Interviewer: The target is a DUF3847 domain-containing protein from Selenomonas, possibly just one domain of it: MASLKQMEKRWENLRRKQEALQQEMKKTKRNMEVQRTNDIGRIIRKTGFPVHNMAILIGALVHAKERIDAGDHQTMDQYISCYTRFQAEHPDAGLDDFMEEAAVQQEEIPESLGSEGGEETNGE

The starting design is a 64-residue minibinder: SELSRFVEDLAEYARRLVREEAEENGEDPDAAAADGHISEATFQRFLRFLSREIVELNRYLRSQ

Folding the sequences together gives this model.
């Protein structure tokens, strides 16, 4: 039979393991965020976009929003065509892998790990 | 649409970044917004935002 003192030590050891696991998950999540940021930066630079010209970037985003709001399917099809050509011309950019990994990121985390239920609630 | 909101959020954040860099440099943020040039560090801030927004958009689309 376990004494109360032995049960308290066991509880404390489990608490330490839980804290260590949470720190590893937090670190892994941060590393994943850094990797995603680096990957998309590499992809964007491979397009030749003038990354230090935010006026061109904002202009492109506003234009795209106007086309989306207008339901301009022809322009959307042109965007997809450009995307497809870029993939064909730059297989070394890893765009295909990036898009697939971003889409399935949630499925890799088992639901049984969460102490609060649901997805990663820490958001860091 | 959710895609339209995603694009709008990117544009709004990009405008904010240009203005913030100008203020940090002691420059007129309105003139900087018209010029639009940013440092590499500011572009890295934009990339971190974009990365998070892509994950959130994919998460929303998968919940449909």
């Amino acid at each position: 039979m376990a004494s109360l003192k032995q049960m308290e030590k066991r509880w404390e050891n489990l608490r330490r393991k839980q804290e260590a696991l949470q720190q590893e998950m937090k670190k892994t999540k941060r590393n994943m965020e850094v990797q995603r940021t680096n990957d998309i930066g590499r992809i964007i630079r491979k397009t030749g976009f003038p990354v230090h010209n935010m006026a061109i970037l904002i202009g492109a985003l506003v234009h795209a929003k106007e086309r989306i709001d207008a339901g301009d399917h022809q322009t959307m099809d042109q965007y997809i065509s450009c995307y497809t050509r870029f993939q064909a011309e730059h297989p070394d950019a890893g765009l295909d892998d990036f898009m697939e990994e971003a889409a399935v990121q949630q499925e890799e985390i088992p639901e049984s790990l969460g102490s609060e239920g649901g997805e990663e609630t820490n958001g860091e | 649409s959710e895609l339209s909101r995603f694009v709008e959020d990117l544009a709004e954040y990009a405008r904010r970044l240009v203005r913030e860099e100008a203020e940090e440099n002691g420059e007129d943020p309105d003139a900087a917004a018209a010029d639009g040039h940013i440092s590499e560090a500011t572009f890295q801030r934009f990339l971190r935002f974009l990365s998070r927004e892509i994950v959130e958009l994919n998460r929303y689309l998968r919940s449909q």

Where do they meet?

Designer: The binder's first helix lies along target M54, I58, L61, K65 and I68. Its loop forms backbone hydrogen bonds with target H52 and M54. Its third helix runs past target R45, L57, G41, I40 and R36 toward F98 and A103. Every structure and outcome here is a computed prediction, untested by experiment.

Interviewer: Each step mutates the parent, the best design so far. Is D9E/I38V/N58L a poorer binder than the start?

Designer: No, it is predicted to be better, and becomes the parent. In helix 3, L58 rests against target A102, which asparagine only grazed, so a nonpolar side chain may suit that spot. Loop residue V38 keeps isoleucine's contacts with target H52 and M54, and position 9 stays off the interface. The credit can't be divided among them.

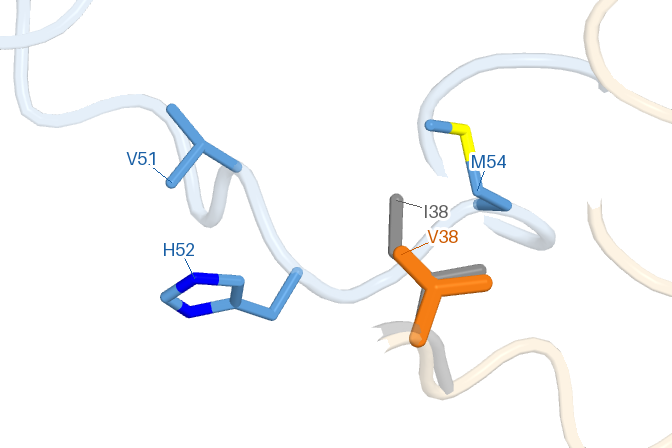
Binder mutation I38V beside target V51, H52 and M54, with the old side chain gray, the new one orange and target residues blue. Dashes in these pictures mark polar contacts in a single prediction; a bond that most other predictions lack is treated as absent in the text.

Interviewer: Does T42S increase binding, decrease it or leave it unchanged?

Designer: Predicted binding is essentially unchanged, so the parent stays. Neither side chain at this helix 3 position steadily contacts the target, though helix 1 contacts rearrange a little.

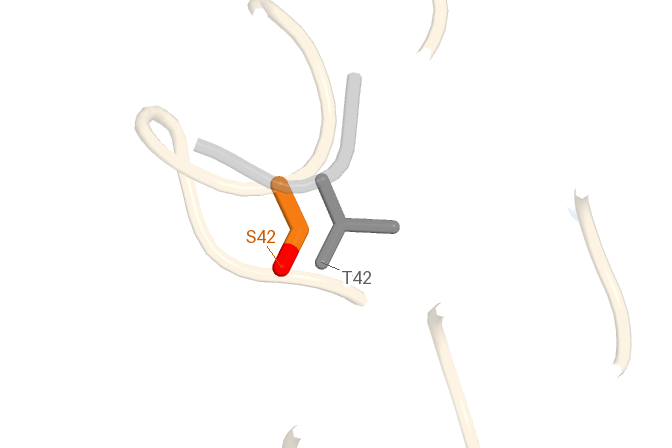
Binder mutation T42S, with no target residue near enough to draw.

Interviewer: What would you expect from L3Y/E40H/L58E?

Designer: Much weaker binding, probably. Binder Y3 loses leucine's contact with target I68, and E58 hardly reaches A102. At the start of helix 3, H40 gives up glutamate's salt bridge to target R45 and hydrogen bond to H52. Any of these could matter.

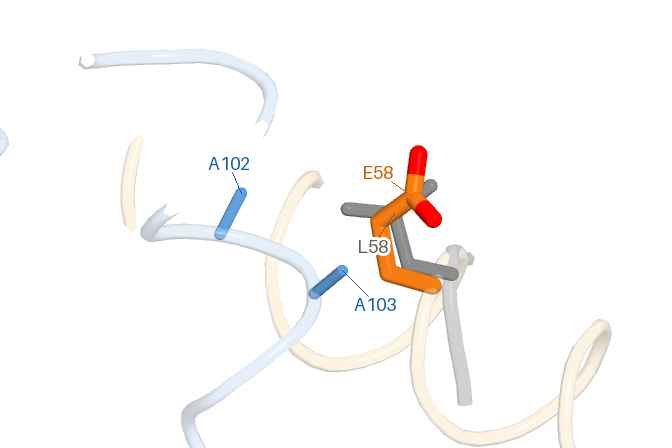
Binder mutation L58E with target A102 and A103.

Interviewer: Does E40R alone improve binding, or is it a liability?

Designer: It's a major predicted liability. The salt bridge gives way to a positive charge beside target R45, the H52 hydrogen bond goes, and binder F43 loses contact with R45. I infer that this site wants an acid.

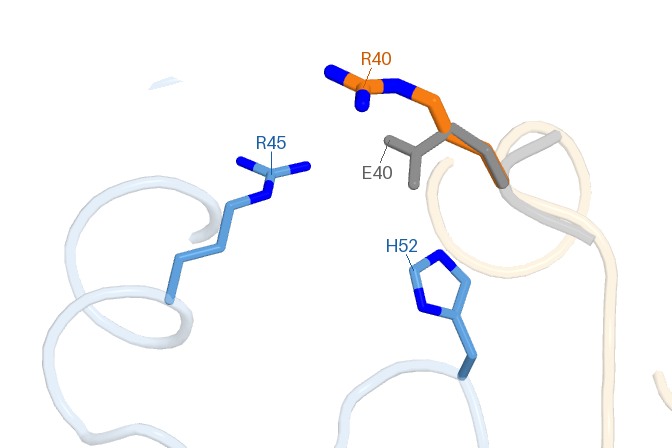
Binder mutation E40R with target R45 and H52.

Interviewer: If we make D35S, do we lose affinity?

Designer: No, predicted affinity holds, without a gain to carry forward. Aspartate and serine alike only brush target N53 and A55 from helix 2, so the charge seems dispensable.

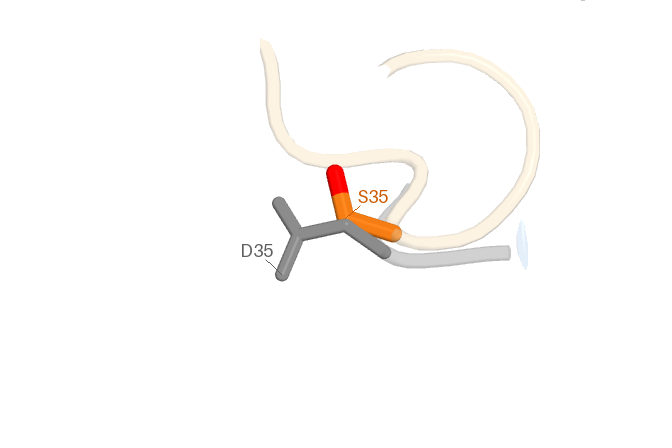
Binder mutation D35S, with no target residue close enough to show.

Interviewer: Is the F46V variant a poorer binder than the parent?

Designer: Yes, far poorer in the prediction. In helix 3, phenylalanine lies against target M54 and L57, while valine reaches only M54. It probably leaves that hydrophobic patch underfilled, and new contacts farther along the helix don't compensate.

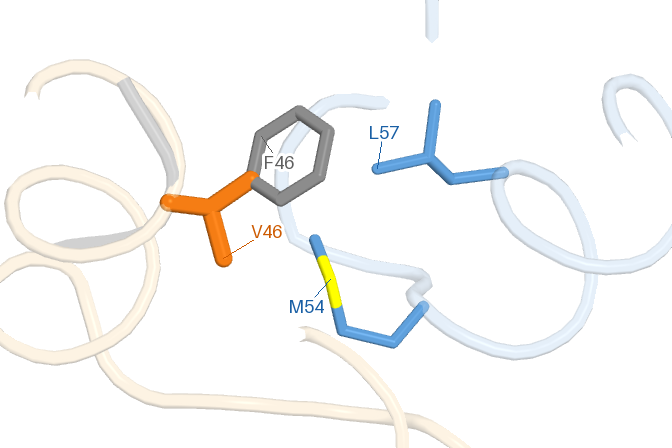
Binder mutation F46V with target M54 and L57.

Interviewer: How would you classify R15Y/F46L/S51E?

Designer: Predicted binding is sharply decreased. Binder E51 gains a salt bridge to target R36 and a hydrogen bond to T37, but L46 scarcely meets L57, and position 15 moves from I58 to M54. The whole binder shifts, losing E40's hydrogen bond to target H52. A new salt bridge doesn't guarantee a better interface.

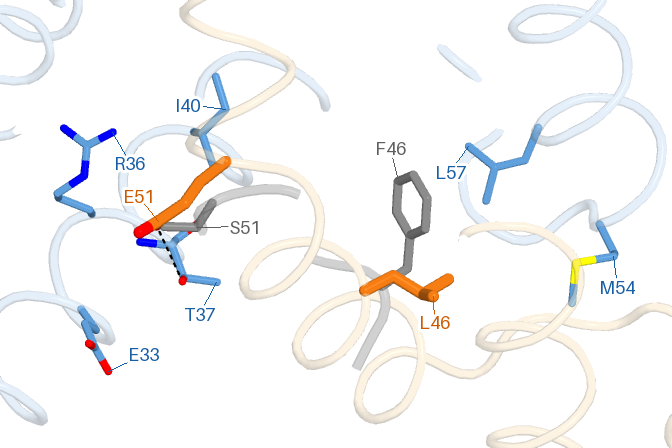
Binder mutations S51E and F46L with target E33, R36, T37, I40, M54 and L57.

Interviewer: What should we expect from S4E/V38H/E40M?

Designer: Expect far weaker binding. The binder can't be placed reliably, so the new contacts are unknown. Methionine cannot form the salt bridge to target R45, and E4 puts an acid where serine hydrogen-bonded to the acidic target D69. Histidine also replaces a nonpolar loop contact. All are plausible causes.

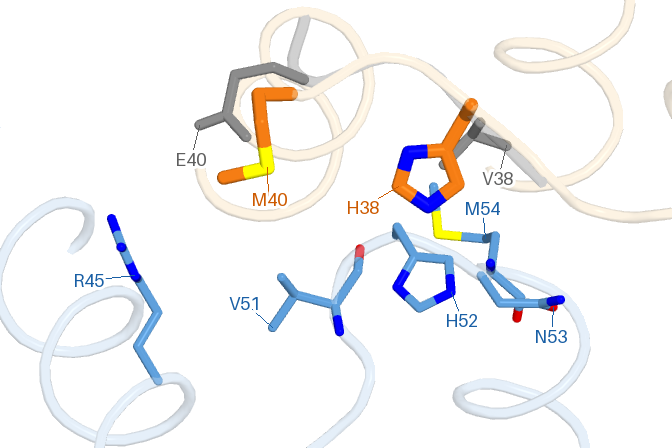
Binder mutations V38H and E40M with target R45, V51, H52, N53 and M54.

Interviewer: Is V7L a help or a liability?

Designer: It improves predicted binding, and becomes the parent. In helix 1, valine touched target L61 and K65, whereas leucine touches A64 and K65. Its extra length probably fills the space beside the small alanine better. Far away, binder R59 also gains a hydrogen bond to target Q106.

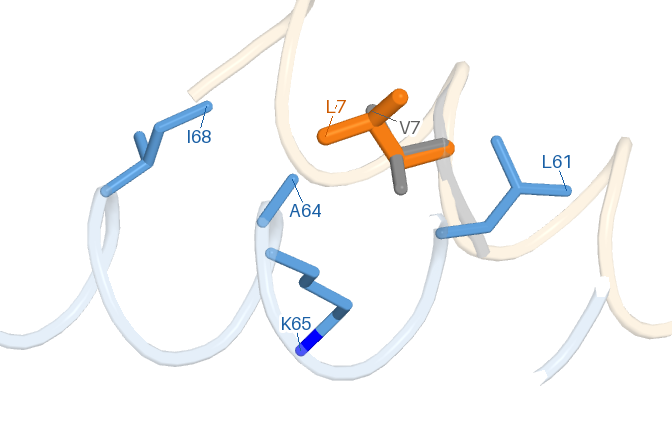
Binder mutation V7L with target L61, A64, K65 and I68.

Interviewer: Do we lose affinity with E2R/D35S/H37E?

Designer: No, modelled affinity is about the same, and the parent stays. Binder position 2 has no steady target contact, and 35 remains marginal. In the loop, H37 leaned on target H52, which glutamate merely skims.

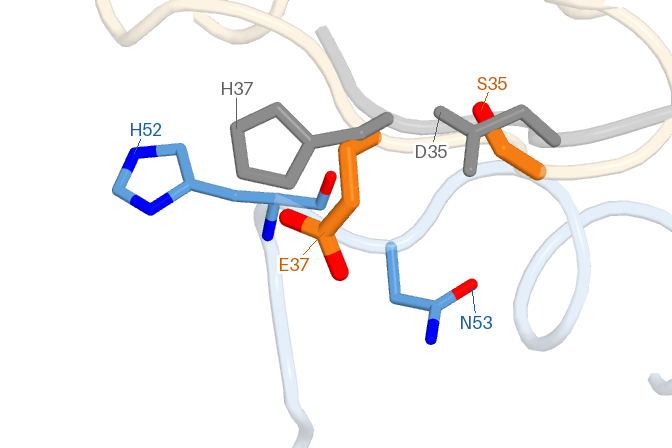
Binder mutations D35S and H37E with target H52 and N53.

Interviewer: Is E23A/H37E/A41E a poorer binder?

Designer: No, it is predicted to be equivalent. Binder positions 23 and 41 make no lasting target contact before or after, and E37 only grazes target H52 and N53.

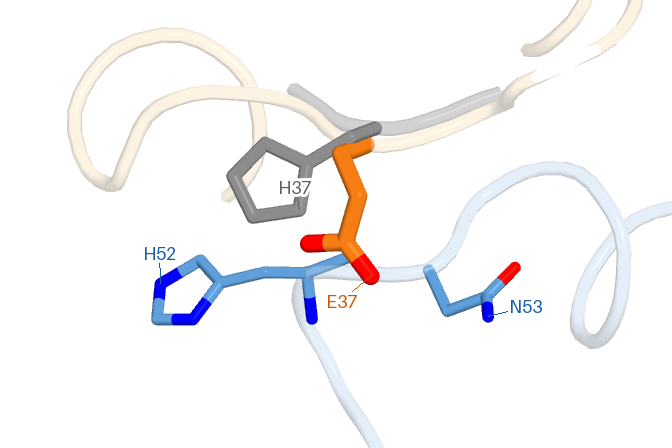
Binder mutation H37E beside target H52 and N53.

Interviewer: How would you classify H37E by itself?

Designer: Roughly unchanged in predicted binding, so it isn't kept. Histidine's contact with target H52 apparently adds little. Binder R59's hydrogen bond to target Q106 disappears here, as in the previous two steps, so that seems expendable too.

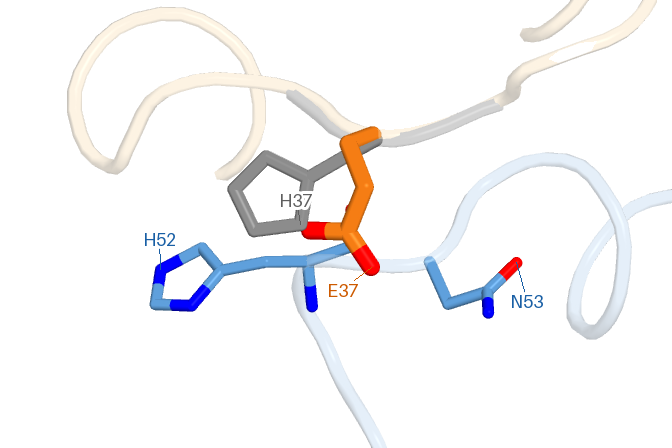
The single binder mutation H37E with target H52 and N53.

Interviewer: What would you expect from E40L/V55A/R62E?

Designer: Much weaker binding, most likely. Binder L40 cannot pair with target R45. Farther along helix 3, A55 loses most of valine's contact with target R36, A102 and Q106, and E62 hardly reaches A103. The result fits a need for E40, though the other mutations may contribute.

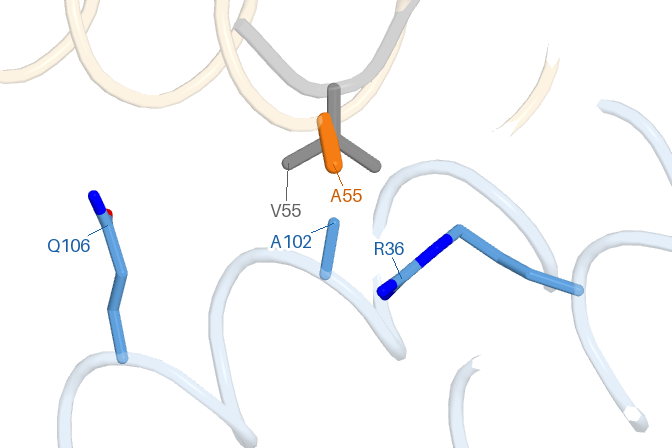
Binder mutation V55A with target R36, A102 and Q106.

Interviewer: Does F46L alone improve binding, or is it a liability?

Designer: It's a severe liability in the prediction. Leucine loses target M54 and only brushes L57. The binder shifts, and helix 1 loses contacts with target A64, I68 and D69. Taken with F46V, this suggests hydrophobicity isn't enough, and the ring's size and shape help seat the binder.

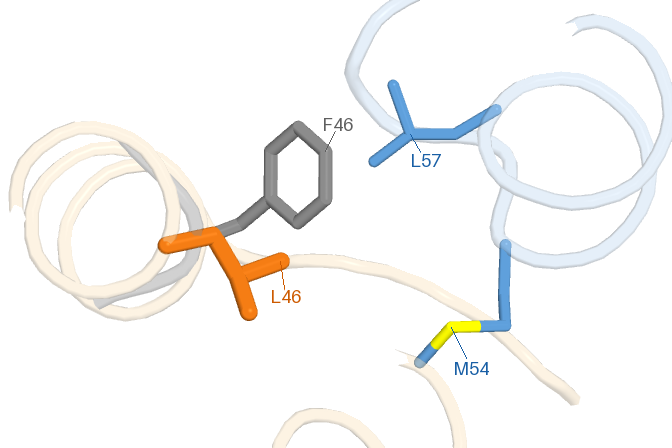
Binder mutation F46L with target M54 and L57.

Interviewer: If we make V18F/L47E/I54N, does affinity drop?

Designer: Yes, predicted affinity falls steeply, and no dependable placement emerges. In the parent, V18 meets target M54, L47 covers G41, and I54 meets F98. Crowding the first site or putting polar groups into the other two could each be responsible.

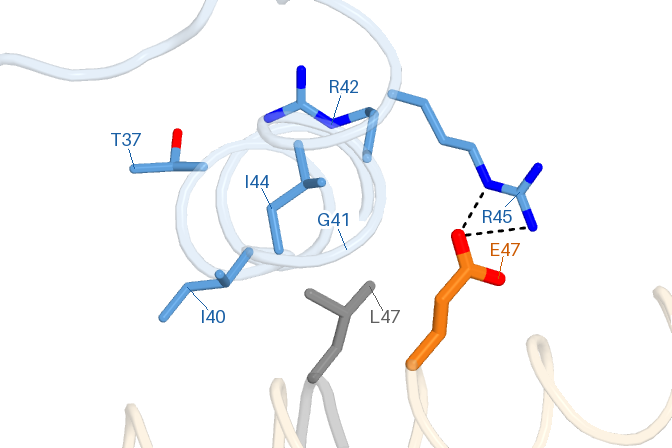
Binder mutation L47E with target T37, I40, G41, R42, I44 and R45.

Interviewer: Is L7F/A11W/V38F a poorer binder than the parent?

Designer: Yes, much poorer by prediction. Binder F7 moves from target A64 and K65 to I58 and V62, and W11 from L61 to M54 and I58. F38 keeps the loop's contacts and adds target L57, but the binder shifts and loses its hold on I68 and D69. Together, the rings probably add too much bulk.

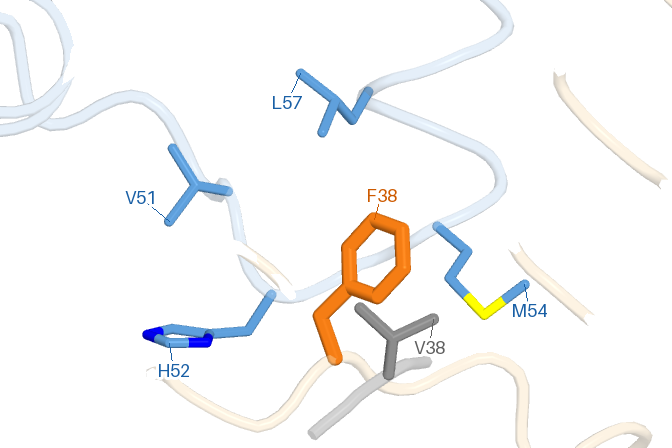
Binder mutation V38F with target V51, H52, M54 and L57.

Interviewer: Is binding increased, decreased or unchanged with A14H/L47V/L58E?

Designer: Greatly decreased in the prediction, with the binder's position too uncertain to read contacts. Histidine may crowd target I58, where alanine fitted. Valine may fall short of G41, and glutamate brings charge to where leucine now meets target M99. These remain guesses.

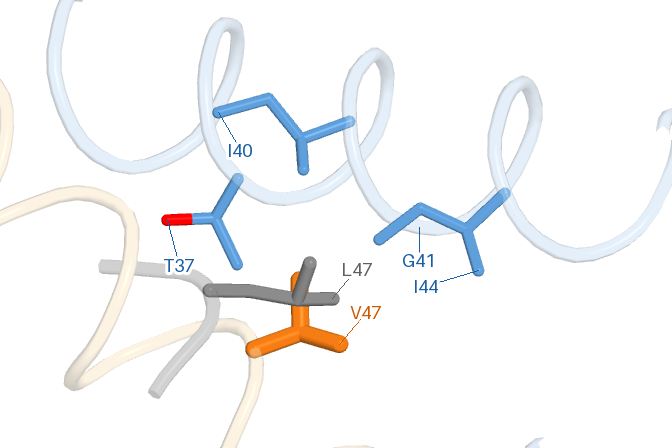
Binder mutation L47V with target T37, I40, G41 and I44.

Interviewer: What would you expect from R62Y?

Designer: Expect roughly unchanged binding, so the parent stays. Near the end of helix 3, tyrosine rests on target A103 as arginine did, suggesting that this contact needs no positive charge.

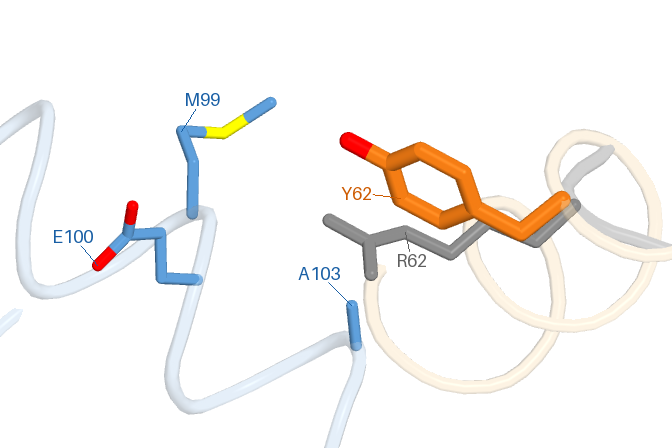
Binder mutation R62Y with target M99, E100 and A103.

Interviewer: Does R15Y alone help, or is it a liability?

Designer: Neither, it's predicted to be neutral and isn't kept. In helix 1, tyrosine takes over arginine's contact with target I58. Since F46L is damaging alone, it is the likelier culprit in the earlier step containing both, though S51E is never isolated.

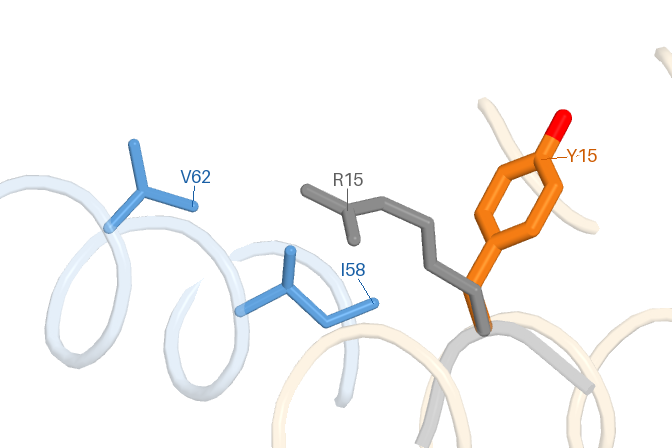
Binder mutation R15Y with target I58 and V62.

Interviewer: Which design comes out best overall?

Designer: The one carrying V7L/D9E/I38V/N58L, predicted to bind better than the start and with a confidently modelled interface: SELSRFLEELAEYARRLVREEAEENGEDPDAAAADGHVSEATFQRFLRFLSREIVELLRYLRSQ

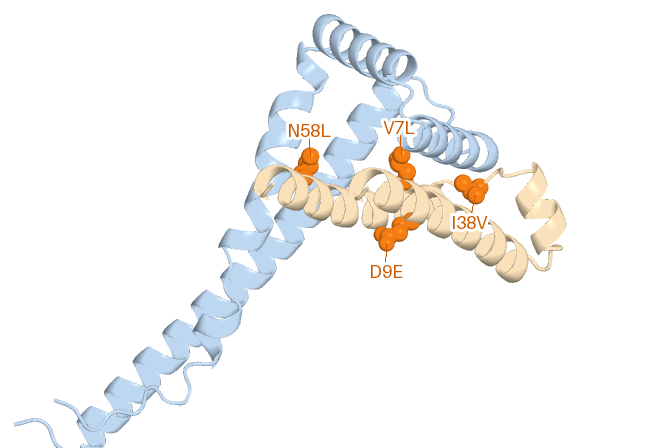
The final complex, with the target pale blue, the binder pale orange and side chains that differ from the start as orange spheres.

Interviewer: So what does this target want from a binder?

Designer: The predictions most clearly favor phenylalanine at binder position 46, against target M54 and L57, and glutamate at 40, pairing with target R45 and H52. They also prefer leucine to valine at 7, beside target A64 and K65.

With less certainty, since the evidence comes from combined mutations, they favor small residues at binder 11 and 14 and nonpolar ones at 38, 47, 54, 55 and 58, with the loop's backbone hydrogen bonds to target H52 and M54 preserved. Binder positions 15, 35, 37, 42 and 62 tolerate the replacements tried.

They argue against shrinking F46, placing a positive charge beside target R45, loading the interface with several large rings at once, and probably putting polar groups on the nonpolar face of helix 3.